# A minibinder against a bacterial aldolase-family protein

The target is a bacterial protein containing an HpcH/HpaI aldolase/citrate lyase domain. Its site spans helices, strands and loops, where acidic side chains lie among exposed backbone groups and several leucines.

Target sequence: MNAIEKRMVSILKELRENYGVTGVKVAMEAEGIRLDEMLRTKEVVLRAGVDLTVKIGGCEALTDLRIAKMIGVDTVLAPMIESKFALEKFLEMVESELLKEELEDANLLINIETVDGYEKFDQILAADNIKLLNGIVLGRTDLSSALKLGDVNSPKVLSIAKSIFLKAKQKNLQCLVGGGITPKSVSFLRELKGLIDGFETRKVVFGNYNQAEVHMEEGIIHALTFEYLWYEWKQQYYGRLVKEDVAKMKGLATIINPEL

Starting minibinder, 87 residues: MWLENEELVEFFREALREPEDSPVGQAFRKFLRFQGVSEEELRALLRNAEDEQYRKRLRQYLRRFLRQFPGEGGEFRDRFLRRLARR

In silico complex, binder last:
Amino acid sequence: MNAIEKRMVSILKELRENYGVTGVKVAMEAEGIRLDEMLRTKEVVLRAGVDLTVKIGGCEALTDLRIAKMIGVDTVLAPMIESKFALEKFLEMVESELLKEELEDANLLINIETVDGYEKFDQILAADNIKLLNGIVLGRTDLSSALKLGDVNSPKVLSIAKSIFLKAKQKNLQCLVGGGITPKSVSFLRELKGLIDGFETRKVVFGNYNQAEVHMEEGIIHALTFEYLWYEWKQQYYGRLVKEDVAKMKGLATIINPEL
Amino acid sequence: MWLENEELVEFFREALREPEDSPVGQAFRKFLRFQGVSEEELRALLRNAEDEQYRKRLRQYLRRFLRQFPGEGGEFRDRFLRRLARR
Repeated sequence: MNAIEKRMVSILKELRENYGVTGVKVAMEAEGIRLDEMLRTKEVVLRAGVDLTVKIGGCEALTDLRIAKMIGVDTVLAPMIESKFALEKFLEMVESELLKEELEDANLLINIETVDGYEKFDQILAADNIKLLNGIVLGRTDLSSALKLGDVNSPKVLSIAKSIFLKAKQKNLQCLVGGGITPKSVSFLRELKGLIDGFETRKVVFGNYNQAEVHMEEGIIHALTFEYLWYEWKQQYYGRLVKEDVAKMKGLATIINPEL
Repeated sequence: MWLENEELVEFFREALREPEDSPVGQAFRKFLRFQGVSEEELRALLRNAEDEQYRKRLRQYLRRFLRQFPGEGGEFRDRFLRRLARR
């Protein structure tokens, strides 16, 4: 492990022990995480003693699920679930692809992060195979954008969150909230006490709300420090490749067109 | 590690019986604190382990305990597996 990876392990152990962190999340859709990055992240999370969540590309992203299975992730998160049908297709795909013991060991989550997902949430909860689902993550960023709200912490987003989590809790579902979590979100998160099991920054899952609330702002800052290290780590790797290519291009340009 | 459903429940019941002053007993209670779970809440999960969602949560706890406490958890796991093998 290199020095950045060792620092990442160190801060994750602190987050786990003192700030209610249970895992790290990576995304195959919007972030386009590469297989080598997932394998390196898996090593970091294993050494830190936390879980790995992979957000797959869609409700029927079978290739992403197979990669997650090969790596041995703890949690699979399906994005943008907007209907009973989409949830059922996700759960059917997982049930057909995983062995019985793999399915019983897997943690299956969905994002509710759109107006349609919110409005159809009663129908989503009525899915025939709902018992395979472990929980939900409310994503505030896309939801607030679609509602044309300037702030993910707005009272309207909070009202929607309370409505969703009350219903999810009645189904004994794990409830988390994410999307634009910063120290400015502390008031929002405290208003959800008793309704959520945790919250997440882009990279870090605070799955133990009761521990996380004690030093919530400090924990969020440390989670954002981990995220900063993650980008530094990525930049160190790919930044070198880009610099090498640029140097080769410059050398060739002088040969191809000496006037450049 | 895979445990059958009855073995999964038995694992946690034995962990709860570990003396509070033993290395394993201390590690397990520290682990429960990290999960935000009381011993009473864990016992409630164990009583209702026929429910699939509760079993999945217990399997998450098993995985996390062994991962977070590889020394004390590993010793306890090895003792537990030896007892099962004698049956």

Every structure and binding effect described here is computed rather than measured.

In the starting model, binder helix 4 runs along the site, with R59, R63, R64 and R67 forming salt bridges to an acidic patch of target D51, D74, E104 and D105. Binder helix 2 meets target E17 and N208. All replacements are in the binder, and each variant is made from and compared with the running best, initially the starting design.

## Helix 4 and the acidic patch

With W2->Y/Q53->V/R59->N/Q68->E, predicted binding is greatly reduced. In the starting design, binder W2 rests against target E101 and E104, R59 pairs with target E104, and Q53 and Q68 hydrogen-bond to the backbone of target L133 and G49, respectively. The variant has no reliable placement, so its contacts are unknown. Removing a positive charge and adding a negative one probably suits this acidic surface poorly.

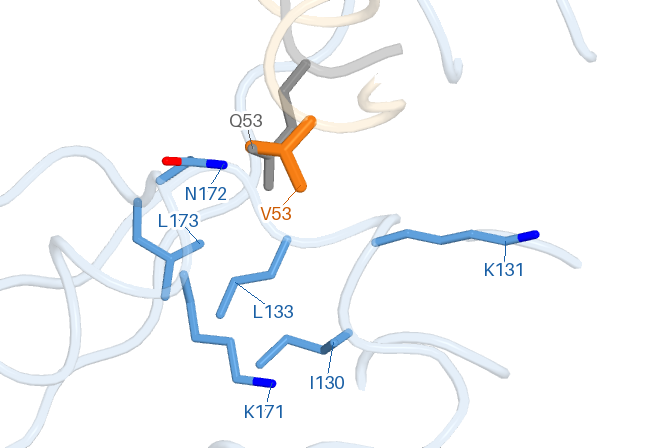
Q53->V near target K131, L133 and K171, with the old side chain gray, the new one orange and target residues blue. Here and below, any dashes link polar atoms that lie close in one sampled model; some don't hold up in repeat predictions, and the text doesn't count them.

W2->S/Q53->R leaves predicted binding essentially unchanged and is not carried forward. Binder S2, in a loop, gives up the tryptophan's contacts. The longer R53 keeps the bond to target L133, adds bonds to the backbone of target I130 and K171, and lies against target L173. Elsewhere, binder R63 loses its salt bridge to target D105. Gains and losses may cancel.

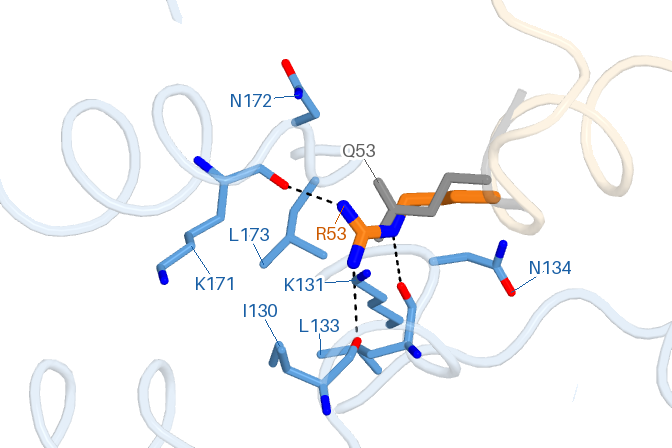
Q53->R with target I130, L133, K171 and L173.

K56->R/Q60->R sharply reduces predicted binding. Binder K56 originally donates hydrogen bonds to the backbone of target L103 and L132, while Q60 lies against target N107. No dependable bound arrangement emerges for the variant. Although its added charge complements the site, one or both bulky guanidinium groups may not fit.

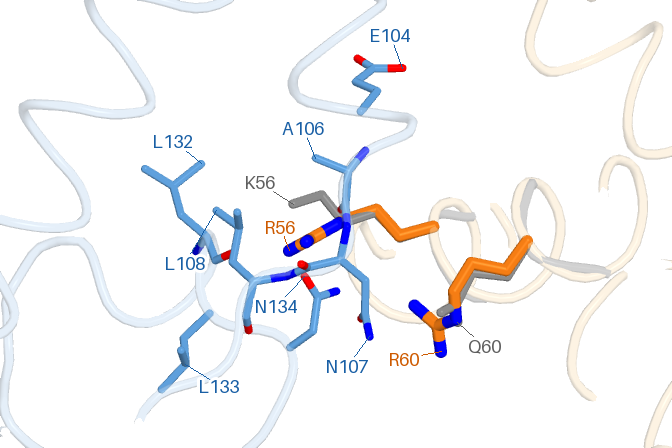
K56->R/Q60->R laid onto the earlier design's pose, near target E104, N107 and L132.

Predicted binding is also much reduced by Q53->A/K56->A/R64->T/R67->H. Beforehand, binder Q53 and K56 bond to the target backbone, R64 pairs with target D51, and R67 with target D51 and D74. The variant's position is uncertain. Its shorter, largely uncharged side chains presumably cannot sustain this network, though their separate effects are unknown.

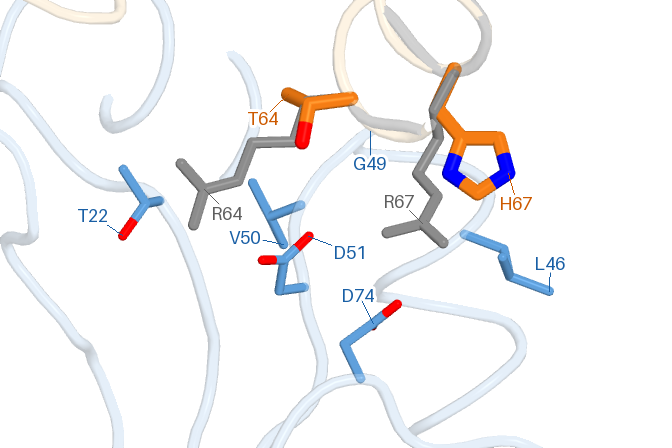
R64->T/R67->H laid onto the earlier design's pose, near target T22, D51 and D74.

## Helix 2 and the length of helix 4

For F31->L/Q35->S/Y54->I/Q60->R, predicted binding is strongly reduced. In the running best, binder F31 has no lasting target contact, Q35 grazes target T22 and N208, and Y54 grazes target N172. The variant cannot be placed with confidence. Arginine at position 60, beside target N107, is again a suspect, but losing two aromatic rings could also disturb the binder's own packing.

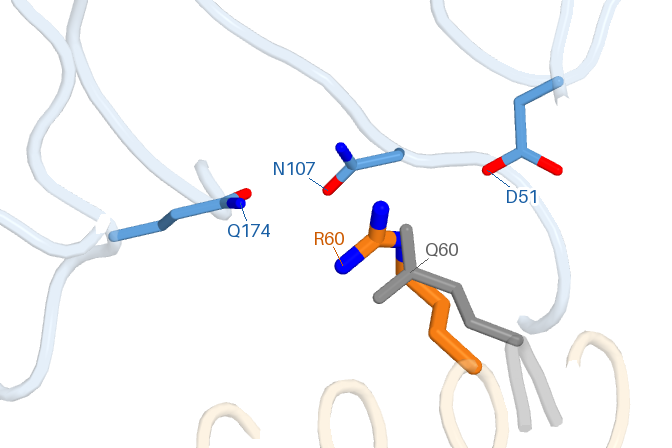
Q60->R with target D51, N107 and Q174.

F34->R/R67->E greatly reduces predicted binding. Binder F34 starts against target E17, and R67 bridges target D51 and D74; the new contacts cannot be assigned. Glutamate at position 67 would face two carboxylates, making repulsion a likely cause, although a contribution from R34 cannot be excluded.

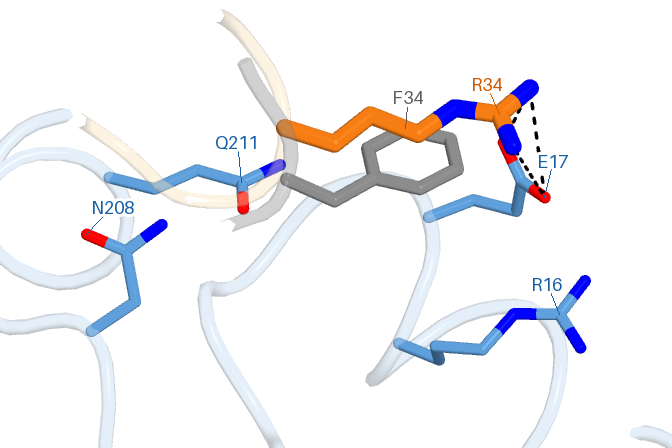
F34->R with target R16, E17 and N208.

Under Q60->R/G71->A, predicted binding is again far reduced. Binder G71, in helix 5, has no persistent target contact, whereas Q60 meets target N107. Like the other variants containing R60, this one has no trustworthy pose. The recurrence suggests that arginine fits poorly here, though it is never tested alone.

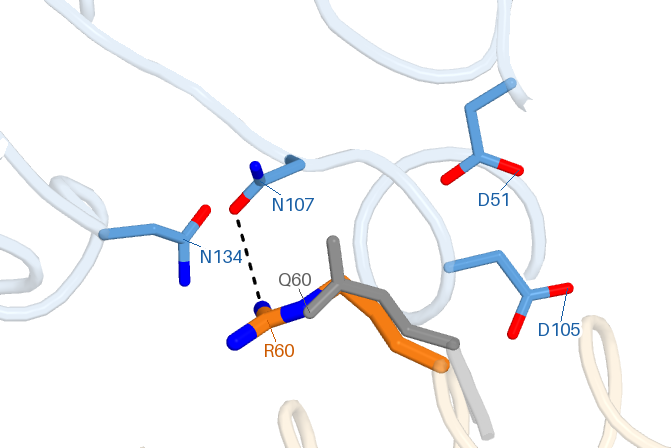
Q60->R with target D51, D105, N107 and N134.

F34->N/E52->L greatly improves predicted binding and becomes the running best. Binder N34 keeps the main-chain hydrogen bond to target N208 but loses the ring's contact with target E17, which now pairs with binder K30. On helix 4, L52 only brushes target E104, K131 and L132, and R63 loses its packing against target D74. Removing the ring may give the lysine access to its partner, while removing E52 may ease repulsion near target E104. Neither replacement can be credited separately.

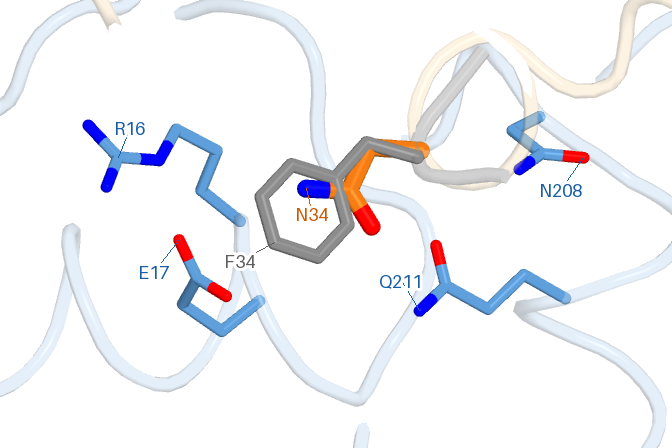
F34->N with target R16, E17 and N208.

## The two ends of helix 4

With L52->R/R67->M, predicted binding is heavily reduced. Binder R52 gains a salt bridge to target E104, but R59 loses its own. M67 lies against target G49 and V50, without the charge to pair with target D51 and D74. Binder R63 gains a bridge to target D51 and loses one to target D105. The new ion pairs apparently fail to make up for the old ones.

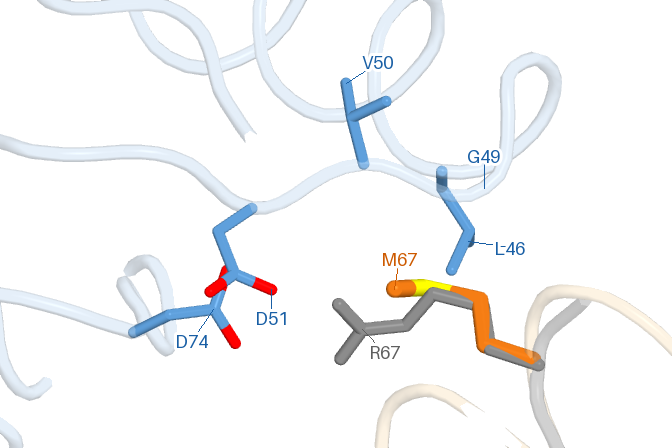
R67->M with target G49, V50, D51 and D74.

Predicted binding is improved by Q53->R/K56->Q, and both replacements are carried forward. Binder R53 retains contacts with target K131 and L133 and adds a hydrogen bond to the backbone of target K171. Q56 keeps bonds to target N134 and the backbone of target L103, losing those to target A106 and L132. Position 56 thus seems not to need a charge. Arginine's reach may help at 53, but it brings no net gain in the earlier pairing with S2, so the contacts do not settle the cause.

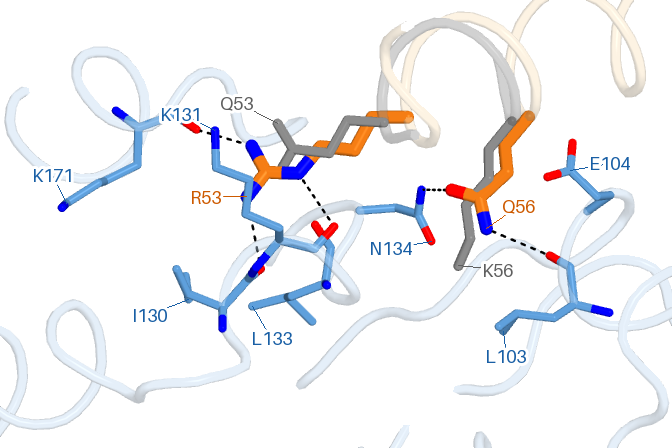
Q53->R/K56->Q with target L103, L133, N134 and K171.

## Around target E17 and along helix 4

W2->S/K30->R/Q35->S/Q60->M improves predicted binding and is the new running best. Binder S2 drops the contacts with target E101 and E104, S35 only skims target N208, and M60, like the glutamine before it, lightly meets target D51 and N107. Binder R64 loses its packing against target D51.

The gains lie on helix 2. Binder R30 preserves the salt bridge to target E17, R33 adds another, and N34 hydrogen-bonds to the same glutamate while resting against target R16. This network plausibly explains the improvement, though no single replacement is isolated.

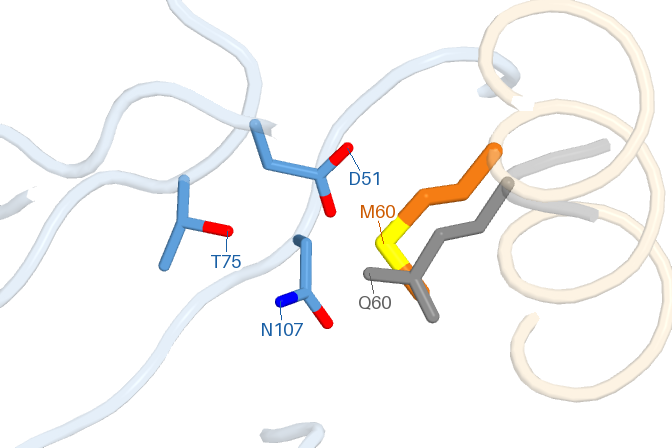
Q60->M with target D51, T75 and N107.

N34->Y/R55->M/Q56->R/R57->E leaves predicted binding much reduced. In the running best, binder N34 bonds to target E17, R55 pairs with target E104, Q56 bonds to target L103 and N134, and R57 has no stable target partner. The variant's contacts are unresolved. Crowding at 34 or 56 and the lower positive charge are all possible causes.

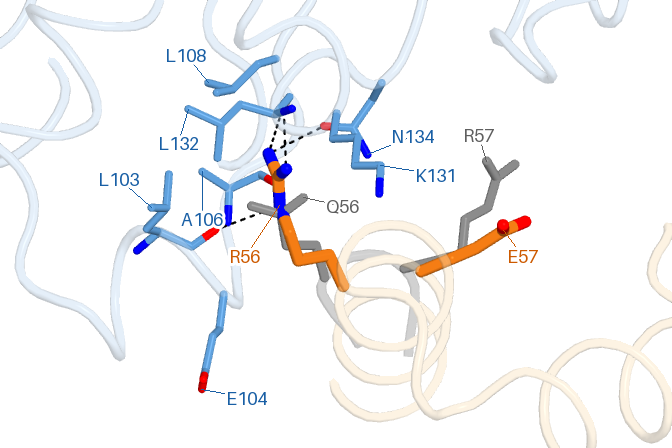
Q56->R/R57->E with target L103, E104 and N134.

Predicted binding is sharply reduced with N5->E/G36->Q/R67->G/Q68->E. Binder E5, in helix 1, loses a faint contact with target E104, while loop residue Q36 gains a bond to the backbone of target Q211. G67 and E68 lose their predecessors' hold on target R16, L46, G49, D51 and D74, and both salt bridges from helix 2 to target E17 disappear. These losses probably outweigh the gains, and glycine may also loosen the helix.

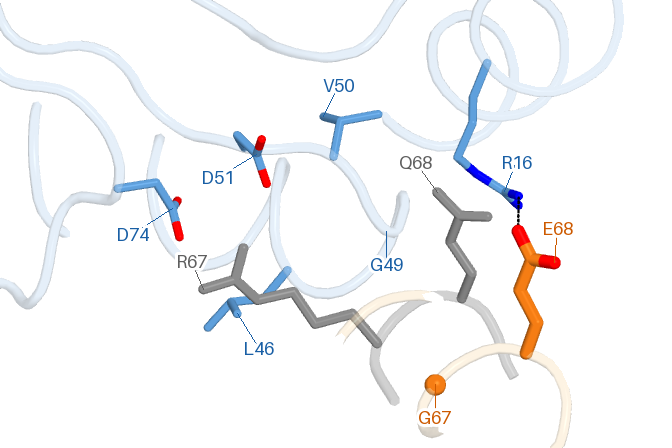
R67->G/Q68->E with target R16, G49, D51 and D74.

S35->T/R59->Y strongly reduces predicted binding. Binder S35 has only a marginal contact with target N208, whereas R59 lies along target E104 and forms a salt bridge with it. No reliable pose is found for the variant. Tyrosine's inability to supply that charge is the likelier explanation, although branched threonine could also strain helix 2.

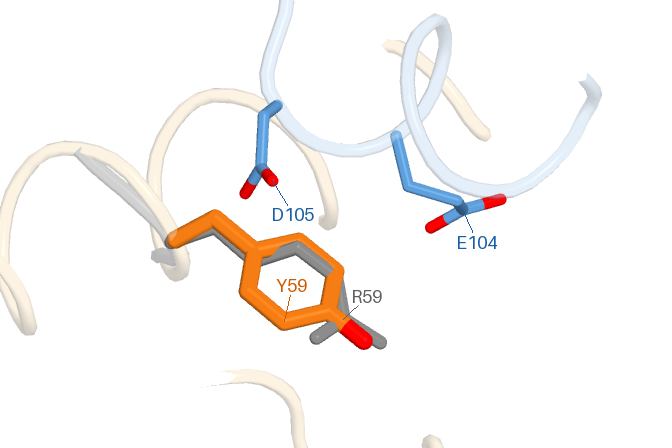
R59->Y laid onto the earlier design's pose, beside target E104 and D105.

## The whole interface

The best design overall carries W2->S/K30->R/F34->N/Q35->S/E52->L/Q53->R/K56->Q/Q60->M. Its predicted binding is greatly improved over the start, and its interface is modelled with confidence.

Final sequence: MSLENEELVEFFREALREPEDSPVGQAFRRFLRNSGVSEEELRALLRNAEDLRYRQRLRMYLRRFLRQFPGEGGEFRDRFLRRLARR

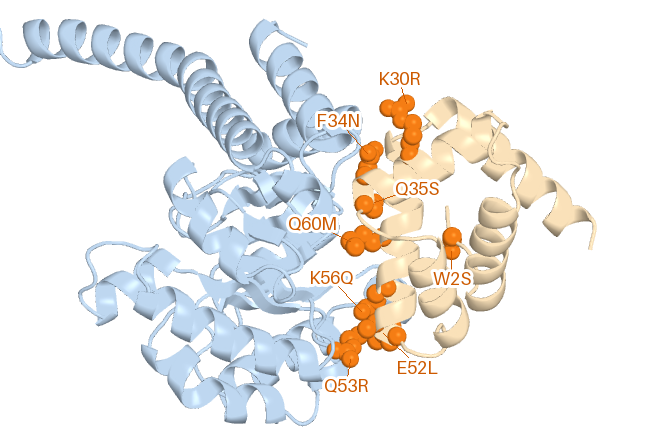
The final complex, with the target pale blue, the binder pale orange and side chains that differ from the start as orange spheres.

The predictions favor a binder whose helix 4 presents arginines to the acidic patch: R55 and R59 to target E104, R63 to target D74 and D105, R64 to target D51, and R67 to target D51 and D74. Support is strongest at 59 and 67, where every variant lacking the arginine has much reduced predicted binding, though always alongside other replacements. Around these, the favored design has leucine at 52 against target L103 and E104, and hydrogen-bond donors R53, Q56 and Q68 facing the target backbone. On helix 2, R30, R33 and a small polar N34 gather around target E17. Tryptophan at binder position 2 appears dispensable.

The predictions disfavor variants with glutamate at binder position 67 or 68, arginine or tyrosine at 34, or arginine at 56 or 60, where the best design has neutral glutamine and methionine. Even on this acidic surface, positive charge appears to help only where the side chain has room and a suitable partner.